The target was an ADF-H domain-containing protein from the sea cucumber Stichopus japonicus, possibly represented by just one of its domains. The binder was a 94-residue minibinder with two helices. All structures and binding outcomes described here were computed, not measured.

Target sequence: MGPMPVSGISVTDDLIEAYNAMKKGKKTHYIKYAIENEALIIKETKTIDDEFDIKTDIPGIFDTEECCYVVLDLKWGSDSSGNKQKLVFISWAPDNAKVKAKMLHSSSDELLKSKLEGLGAKVQANDASEVTYEAVLEAAKQYMTSK

Starting binder sequence: VKKEKEIEKREKKIMKFFFRKFRKKAKQKEKVIKKIFKKMFNNGGSPRERKILIIRRIMRIRRFRRRMRKFKKQMKKEIRKQIKKMIRELRKQR

Predicted structure:
């Protein structure tokens, strides 16, 4: 059986409903989830009404001392090359996060991902070089080539 | 004594659970890192660019493996710390 803290974390309906609204509405840049007090919560939602430049602002989502999960609406391409889009799940567990937080994060990410249907890519990141626009874009392009 | 032996058995189960998850995730990420560098190498142009990519891949894998070893040690310490705390609390109730 899993450790006690791991077995107590659940994915509540409001987390799933926020994701499904993001998937349908195209009005959300990203949703940031985190574990706080051994419960999964929505930490932040960034909408099209907010200022967000996907090419420069992705690293700022991620705190170097705290774990989180982010679902990002990644868009790229042009009218000439074809506009492309993926919902990208980013699992963020930085080296400087507390060990217990990293353990809870690692044990909970599969459950969260299993409830978020229609993800186009899944990325595991531990440092800032992995959450630049270029890094996320390259990881998303590589995903599903072998599925 | 009986409760203390049960706690020790739970320590082994907790260690097994986290190390299995840890190994699976570490293996998956190393494969992703290698795949990304393979594609970058196939798209690389000059011999200089290809040499830089080889060095970057080696260093990236070494950094990743060092990070994984460090985290494994930290997990082991954290689990043992929690078990030691449980035993101390049990002894205070006597």
């Amino acid at each position: 059986m899993g450790p006690m803290p791991v077995s107590g974390i659940s994915v509540t309906d409001d987390l799933i409903e926020a994701y499904n609204a993001m998937k349908k509405g195209k009005k959300t840049h990203y949703i940031k989830y985190a574990i706080e007090n051994e419960a999964l919560i929505i930490k932040e939602t960034k909408t099209i009404d907010d200022e967000f430049d996907i090419k420069t602002d992705i690293p700022g989502i991620f705190d170097t001392e705290e774990c989180c999960y982010v679902v990002l609406d990644l868009k790229w391409g042009s009218d000439s090359s074809g506009n492309k889009q993926k919902l990208v799940f980013i699992s963020w567990a930085p080296d400087n996060a507390k060990v217990k937080a990293k353990m809870l994060h690692s044990s909970s990410d599969e459950l969260l991902k299993s409830k978020l249907e229609g993800l186009g890519a899944k990325v595991q990141a531990n440092d800032a070089s992995e959450v630049t626009y270029e890094a996320v874009l390259e990881a998303a392009k590589q995903y599903m080539t072998s599925k | 004594v009986k409760k203390e032996k049960e706690i020790e058995k739970r320590e082994k189960k907790i260690m097994k659970f986290f190390f299995r998850k840890f190994r699976k995730k570490a293996k998956q990420k190393e494969k992703v890192i290698k795949k990304i560098f393979k594609k970058m190498f196939n798209n690389g142009g000059s011999p200089r660019e290809r040499k830089i990519l080889i060095i970057r891949r080696i260093m990236r894998i070494r950094r990743f493996r060092r990070r994984m070893r460090k985290f494994k040690k930290q997990m082991k310490k954290e689990i043992r710390k929690q078990i030691k705390k449980m035993i101390r609390e049990l002894r205070k109730q006597r």

The site spanned the target's N-terminal loop, a helical stretch from V99 to E110, the strand around Q124 with the acidic residues following it, and a helix near the C terminus. Each round was compared with the parent sequence, meaning the best design up to that point.

Round 1 tested K35S in binder helix 1, and predicted affinity held about steady. The lysine had only grazed target Q142, whereas the serine formed a hydrogen bond with it. An exposed hydrogen bond competes with water, which may explain the lack of benefit. The parent sequence was kept.

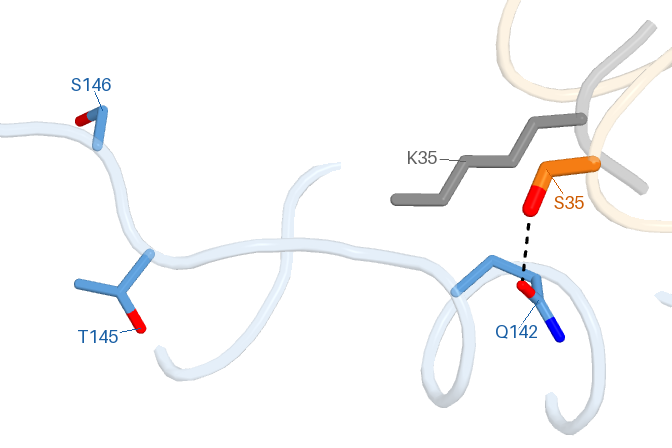
Binder replacement K35S near target Q142, T145 and S146, with the old side chain gray, the new one orange and target residues blue. Each close-up shows one of several predicted models, with close polar atoms joined by dashes; a bond that most other predictions lack is treated as absent in the text.

In round 2, M75Q in helix 2 made predicted affinity fall sharply. Binder M75 had rested against target M103, and the variant could not be placed reliably on the target. Glutamine is similar in size to methionine but polar, so this spot probably needed a nonpolar side chain. The replacement was dropped.

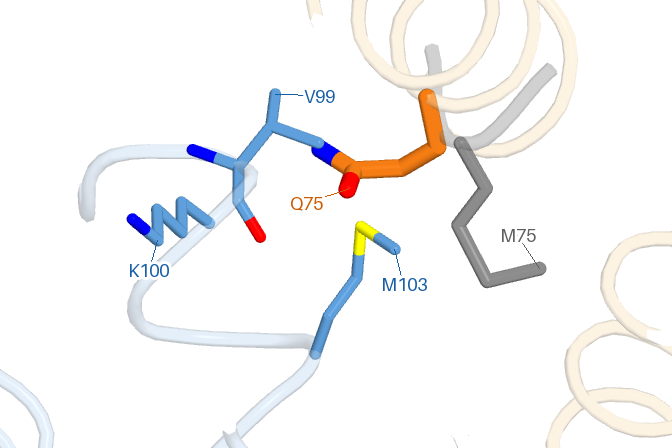
M75Q, drawn on the parent's pose, beside target V99, K100 and M103.

Round 3 combined K21Y/K29W in helix 1, a pair predicted to bind far worse. Binder K21 had touched target S107, while K29 had hydrogen-bonded to the Q124 backbone and N126 and formed a salt bridge with E130. No dependable model of the complex emerged. Tryptophan could not reproduce that charged network, a plausible cause, although the tyrosine may also have contributed. Neither was kept.

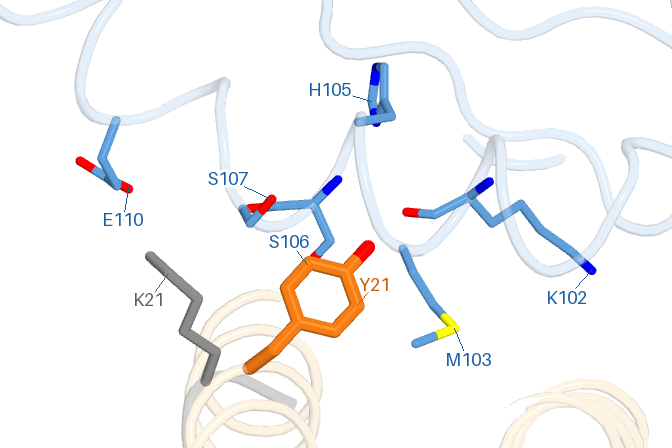
K21Y, drawn on the parent's pose, near target S106, S107 and E110.

With K35R/K39R/F71E in round 4, predicted affinity fell. Neither arginine in helix 1 maintained the lysines' contact with target Q142. In helix 2, F71 had lain against target K102; the glutamate formed a salt bridge with that lysine but also came close to the like-charged D95. Binder K29 lost its bond to the Q124 backbone as well. The cost could not be assigned to one replacement, and the parent sequence stayed.

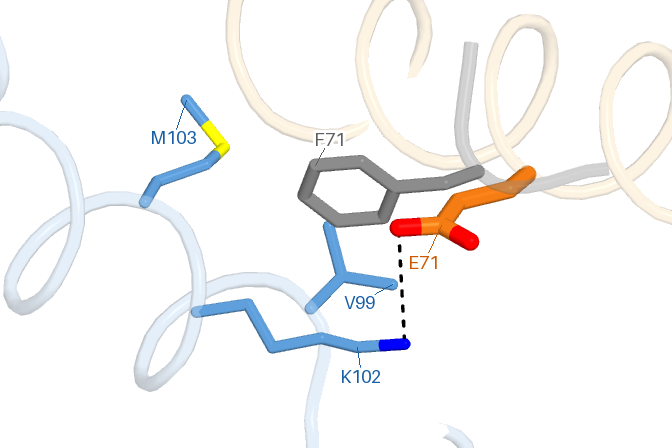
F71E beside target V99, K102 and M103.

Round 5 introduced I14D/E78F, and predicted affinity rose. In helix 2, E78 had sat against target V99 and M103; phenylalanine retained these and also reached P5 and K100. An aromatic ring probably suited this largely nonpolar patch better than a carboxylate. In helix 1, position 14 traded contact with target P3 for a faint touch on M4, and binder F17 and K21 left S107. Neither replacement was tested alone, and both entered the new parent sequence.

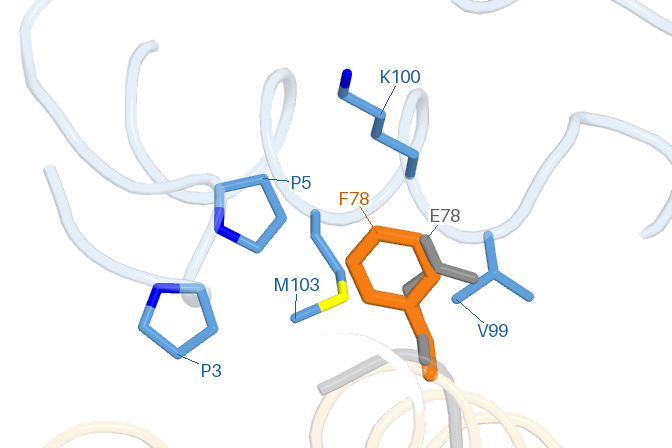
E78F among target P3, P5, V99, K100 and M103.

The round 6 variant, K25L in helix 1, was predicted to bind worse. The lysine had donated a hydrogen bond to the backbone of target S106 and paired with D109. Leucine lay against both residues but could supply neither interaction, which likely explained the decline. New contacts formed at target S107, while some at P3 and P5 disappeared. K25 was retained.

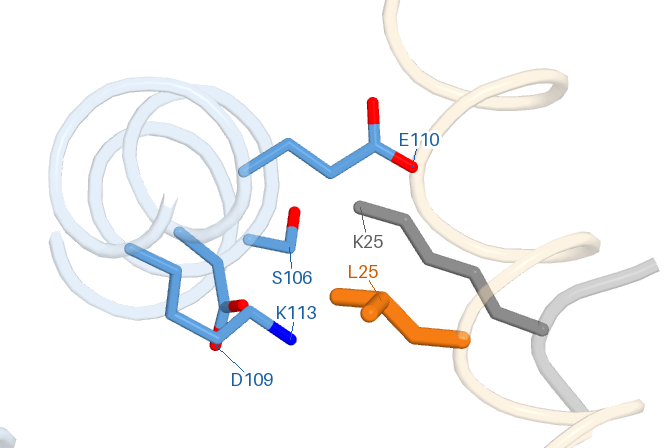
K25L near target S106, D109, E110 and K113.

Round 7 tried E11W, early in helix 1, with no appreciable change in predicted affinity. The glutamate had contacted target P3, and tryptophan extended this to M4 and P5. However, binder Q82, I83 and M86 all lost P3, so the ring may simply have exchanged one set of contacts for another. It was not adopted.

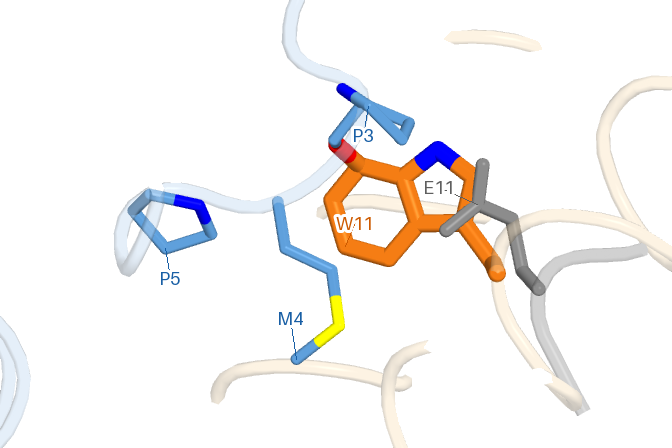
E11W against target P3, M4 and P5.

Round 8 made F71H/Q74L/Q82E in helix 2, and predicted affinity fell steeply. In the parent sequence, F71 had covered target K102 and M103, Q74 had met V99, and Q82 had met P3. The variant's position on the target was too uncertain to read contacts from. Putting a more polar ring beside M103 was one possible cause, but it was not isolated. All three were discarded.

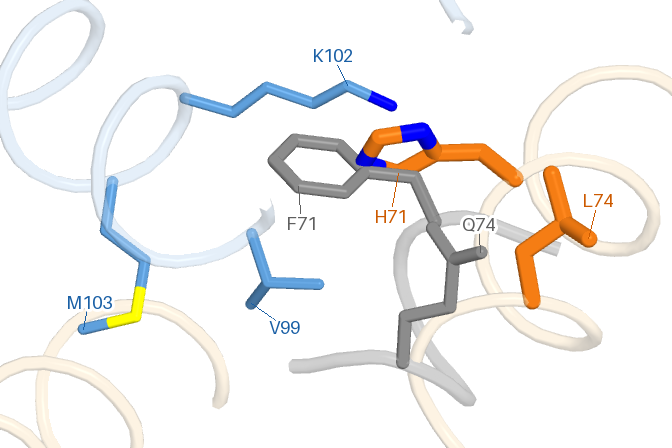
F71H and Q74L beside target V99, K102 and M103.

M75V, in round 9, was predicted to bind better. Like methionine, valine contacted target M103. Elsewhere, binder F18 gained contact with target S106, and K39 formed a salt bridge with E138. A smaller side chain that stayed nonpolar, unlike the glutamine of round 2, may have let the helices settle more favorably. This variant became the parent sequence.

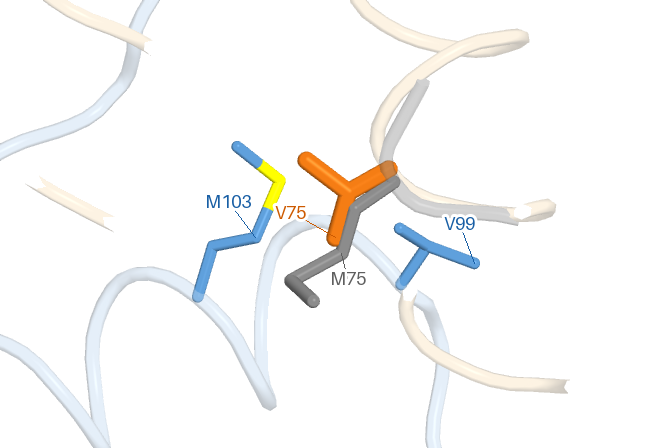
M75V next to target V99 and M103.

Predicted affinity rose with round 10's V32F/K39R/M86T. In helix 1, V32 had scarcely reached target Q142, whereas phenylalanine nestled against A139, Q142 and Y143, a surface suited to a broad ring. R39 preserved the salt bridge to E138 and leaned against K141 despite their like charges. In helix 2, threonine gave up most of M86's contact with target P3. The ring was a plausible contributor, though the gain belonged to the set, particularly as K39R had also appeared in the unfavorable round 4. All three were carried forward.

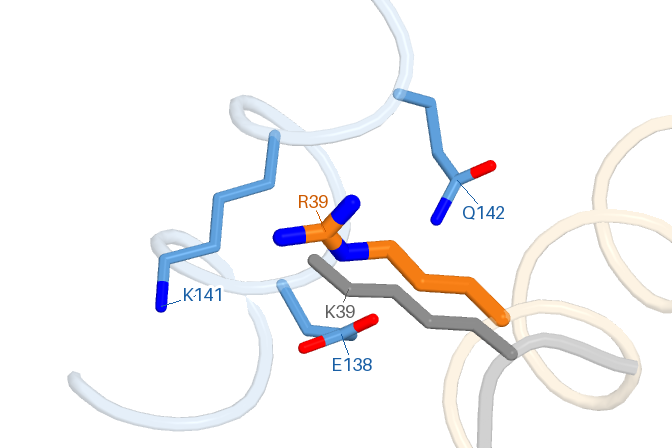
K39R beside target E138, K141 and Q142.

Round 11 brought K29E/F78H/T86L and a large fall in predicted affinity. Binder K29 had been bonded to target Q124, N126 and E130, F78 had covered V99, K100 and M103, and T86 had only brushed P3. No reliable bound arrangement was found. Glutamate at 29 would be expected to repel E130, and histidine at 78 would offer a less hydrophobic surface, so either could have mattered. The parent sequence stood.

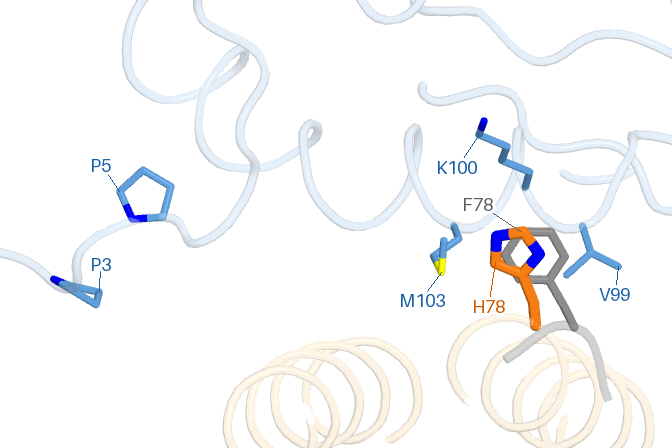
F78H near target P3, P5, V99, K100 and M103.

In round 12, I33A in helix 1 left predicted affinity essentially unchanged. Neither isoleucine nor alanine made lasting contact with the target, consistent with a position outside the interface. Binder K29 lost its hydrogen bond to the target Q124 backbone without evident cost. I33 was kept.

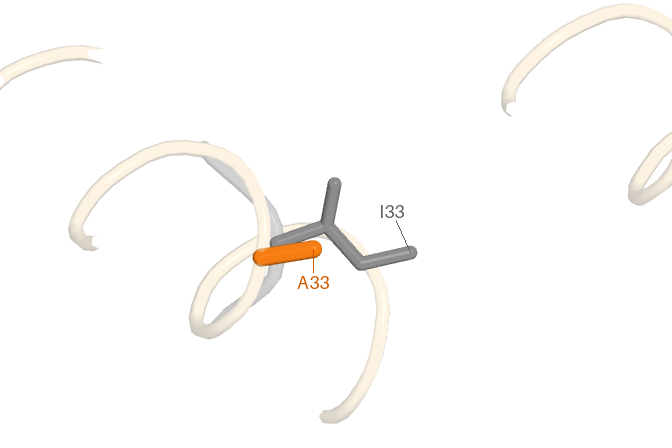
I33A, with no target residue close enough to be drawn.

Q74S in helix 2 followed in round 13 and was predicted to bind about as well as the parent sequence. Serine still touched target V99, suggesting that glutamine's extra length added little. The replacement was not carried forward.

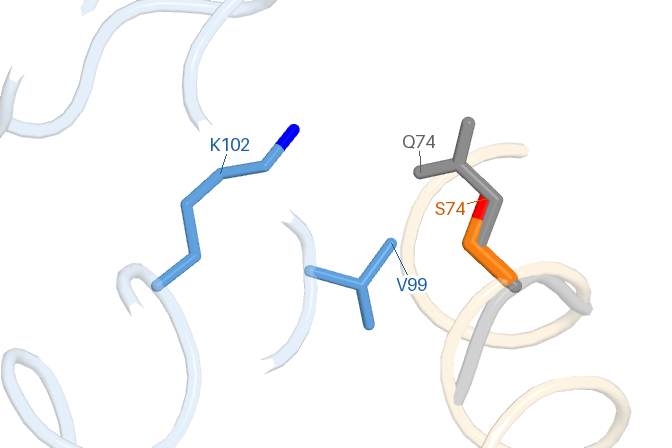
Q74S beside target V99 and K102.

Round 14 paired F18I/I79Q, and predicted affinity fell. F18 in helix 1 had spanned target M4, M103 and S106, but isoleucine reached only M4. I79 in helix 2 had contacted both methionines, whereas glutamine only skimmed M4. Both replacements thus withdrew nonpolar cover from M103, a likely reason for the loss, and the pair was set aside.

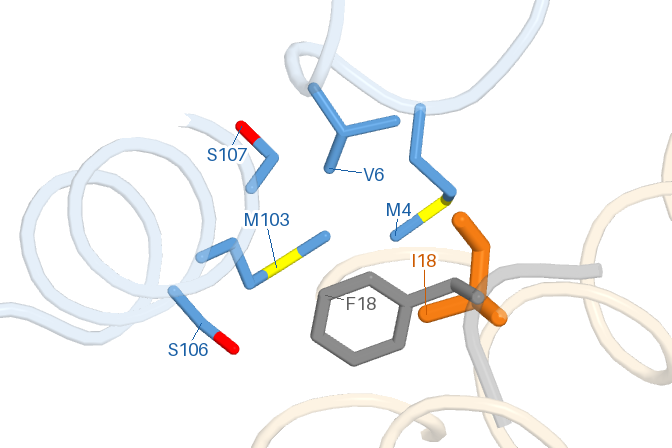
F18I near target M4, V6, M103, S106 and S107.

For round 15, helix 1 received F32E/R39Q and the design was predicted to bind worse. The ring's fit against target A139, Q142 and Y143 gave way to glancing glutamate contacts with K122, Q124 and Y143. Glutamine at 39 touched Q142 but lacked the salt bridge to E138, which binder M40 also left. The hold on the target's C-terminal helix seemed to have loosened at both positions, so F32 and R39 remained.

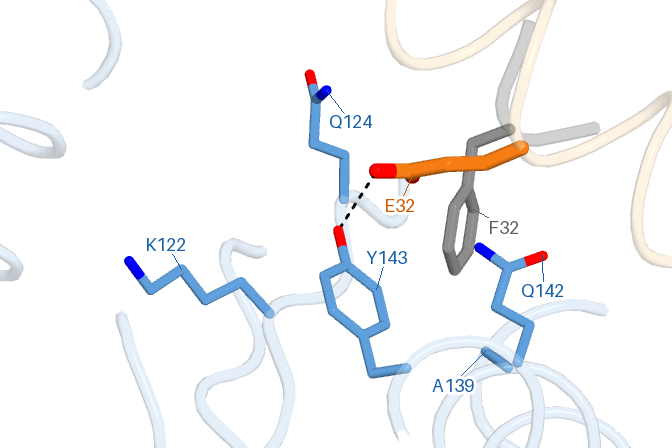
F32E among target K122, Q124, A139, Q142 and Y143.

Round 16 tested K35D/Q82E, and predicted affinity stayed level. Position 35 still only grazed target Q142 after the charge reversal, and position 82 still rested on P3. This tolerance suggested that Q82E was not the main problem in round 8, although the parent sequence had changed since then. Neither replacement was adopted.

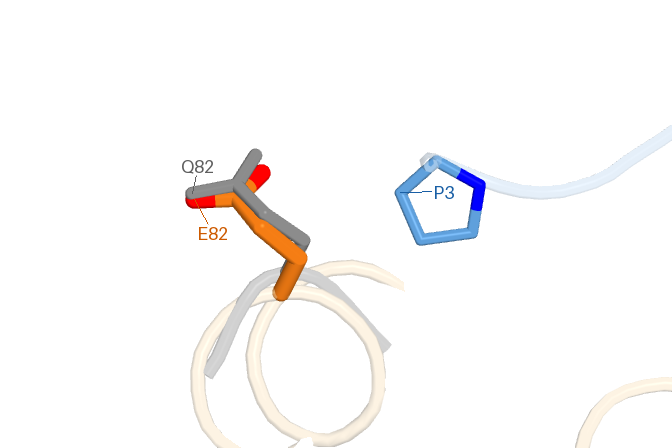
Q82E next to target P3.

In round 17, K25Q/R39M in helix 1 lowered predicted affinity. Q25 preserved the hydrogen bonds to target S106 and added a backbone-mediated one to Q124, but lost the salt bridge with D109. M39 lay along target K141 and Q142 without pairing with E138. As in rounds 6 and 15, losing positive charge opposite an acidic residue was a likely cause. The pair was not kept.

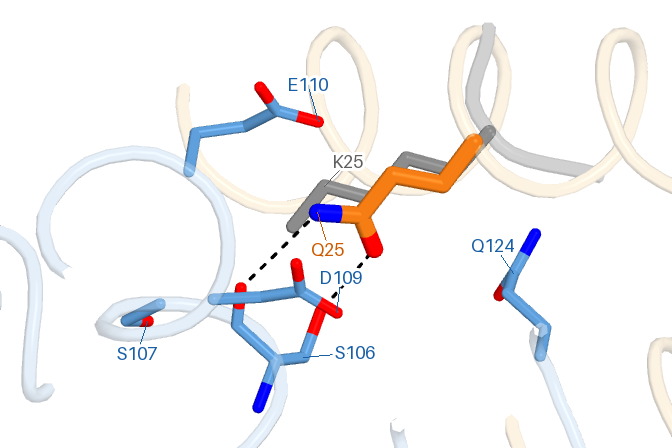
K25Q near target S106, S107, D109, E110 and Q124.

The best design overall was the round 10 variant, carrying I14D/V32F/K39R/M75V/E78F/M86T. It was predicted to bind far better than the starting binder, with a confidently modelled interface.

Final binder sequence: VKKEKEIEKREKKDMKFFFRKFRKKAKQKEKFIKKIFKRMFNNGGSPRERKILIIRRIMRIRRFRRRMRKFKKQVKKFIRKQIKKTIRELRKQR

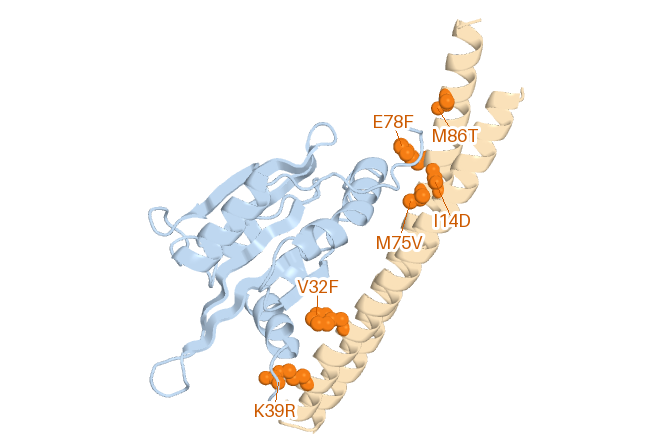
The whole final complex, with the target pale blue, the binder pale orange and side chains differing from the start shown as orange spheres.

The predictions favored a nonpolar cluster around target M103 and its neighbors V99 and M4, supplied by binder F18, F71, V75, F78 and I79. Position 75 gave the clearest evidence, with valine preferred to methionine and glutamine strongly disfavored. The aromatic rings, including F32 against target A139, Q142 and Y143, were supported only by combined replacements.

Around this cluster, the models favored positive side chains facing target acids: K25 at D109, K29 at E130 and R39 at E138. Binder R60, R63 and R67 also paired with target E130, D127 and D95, but were never varied. Positions 11, 33, 35, 74 and 82 tolerated some replacements without predicted gain. The changes to avoid, by these predictions, were more polar side chains against M103 or at position 32, and loss of positive charge at 25, 29 or 39.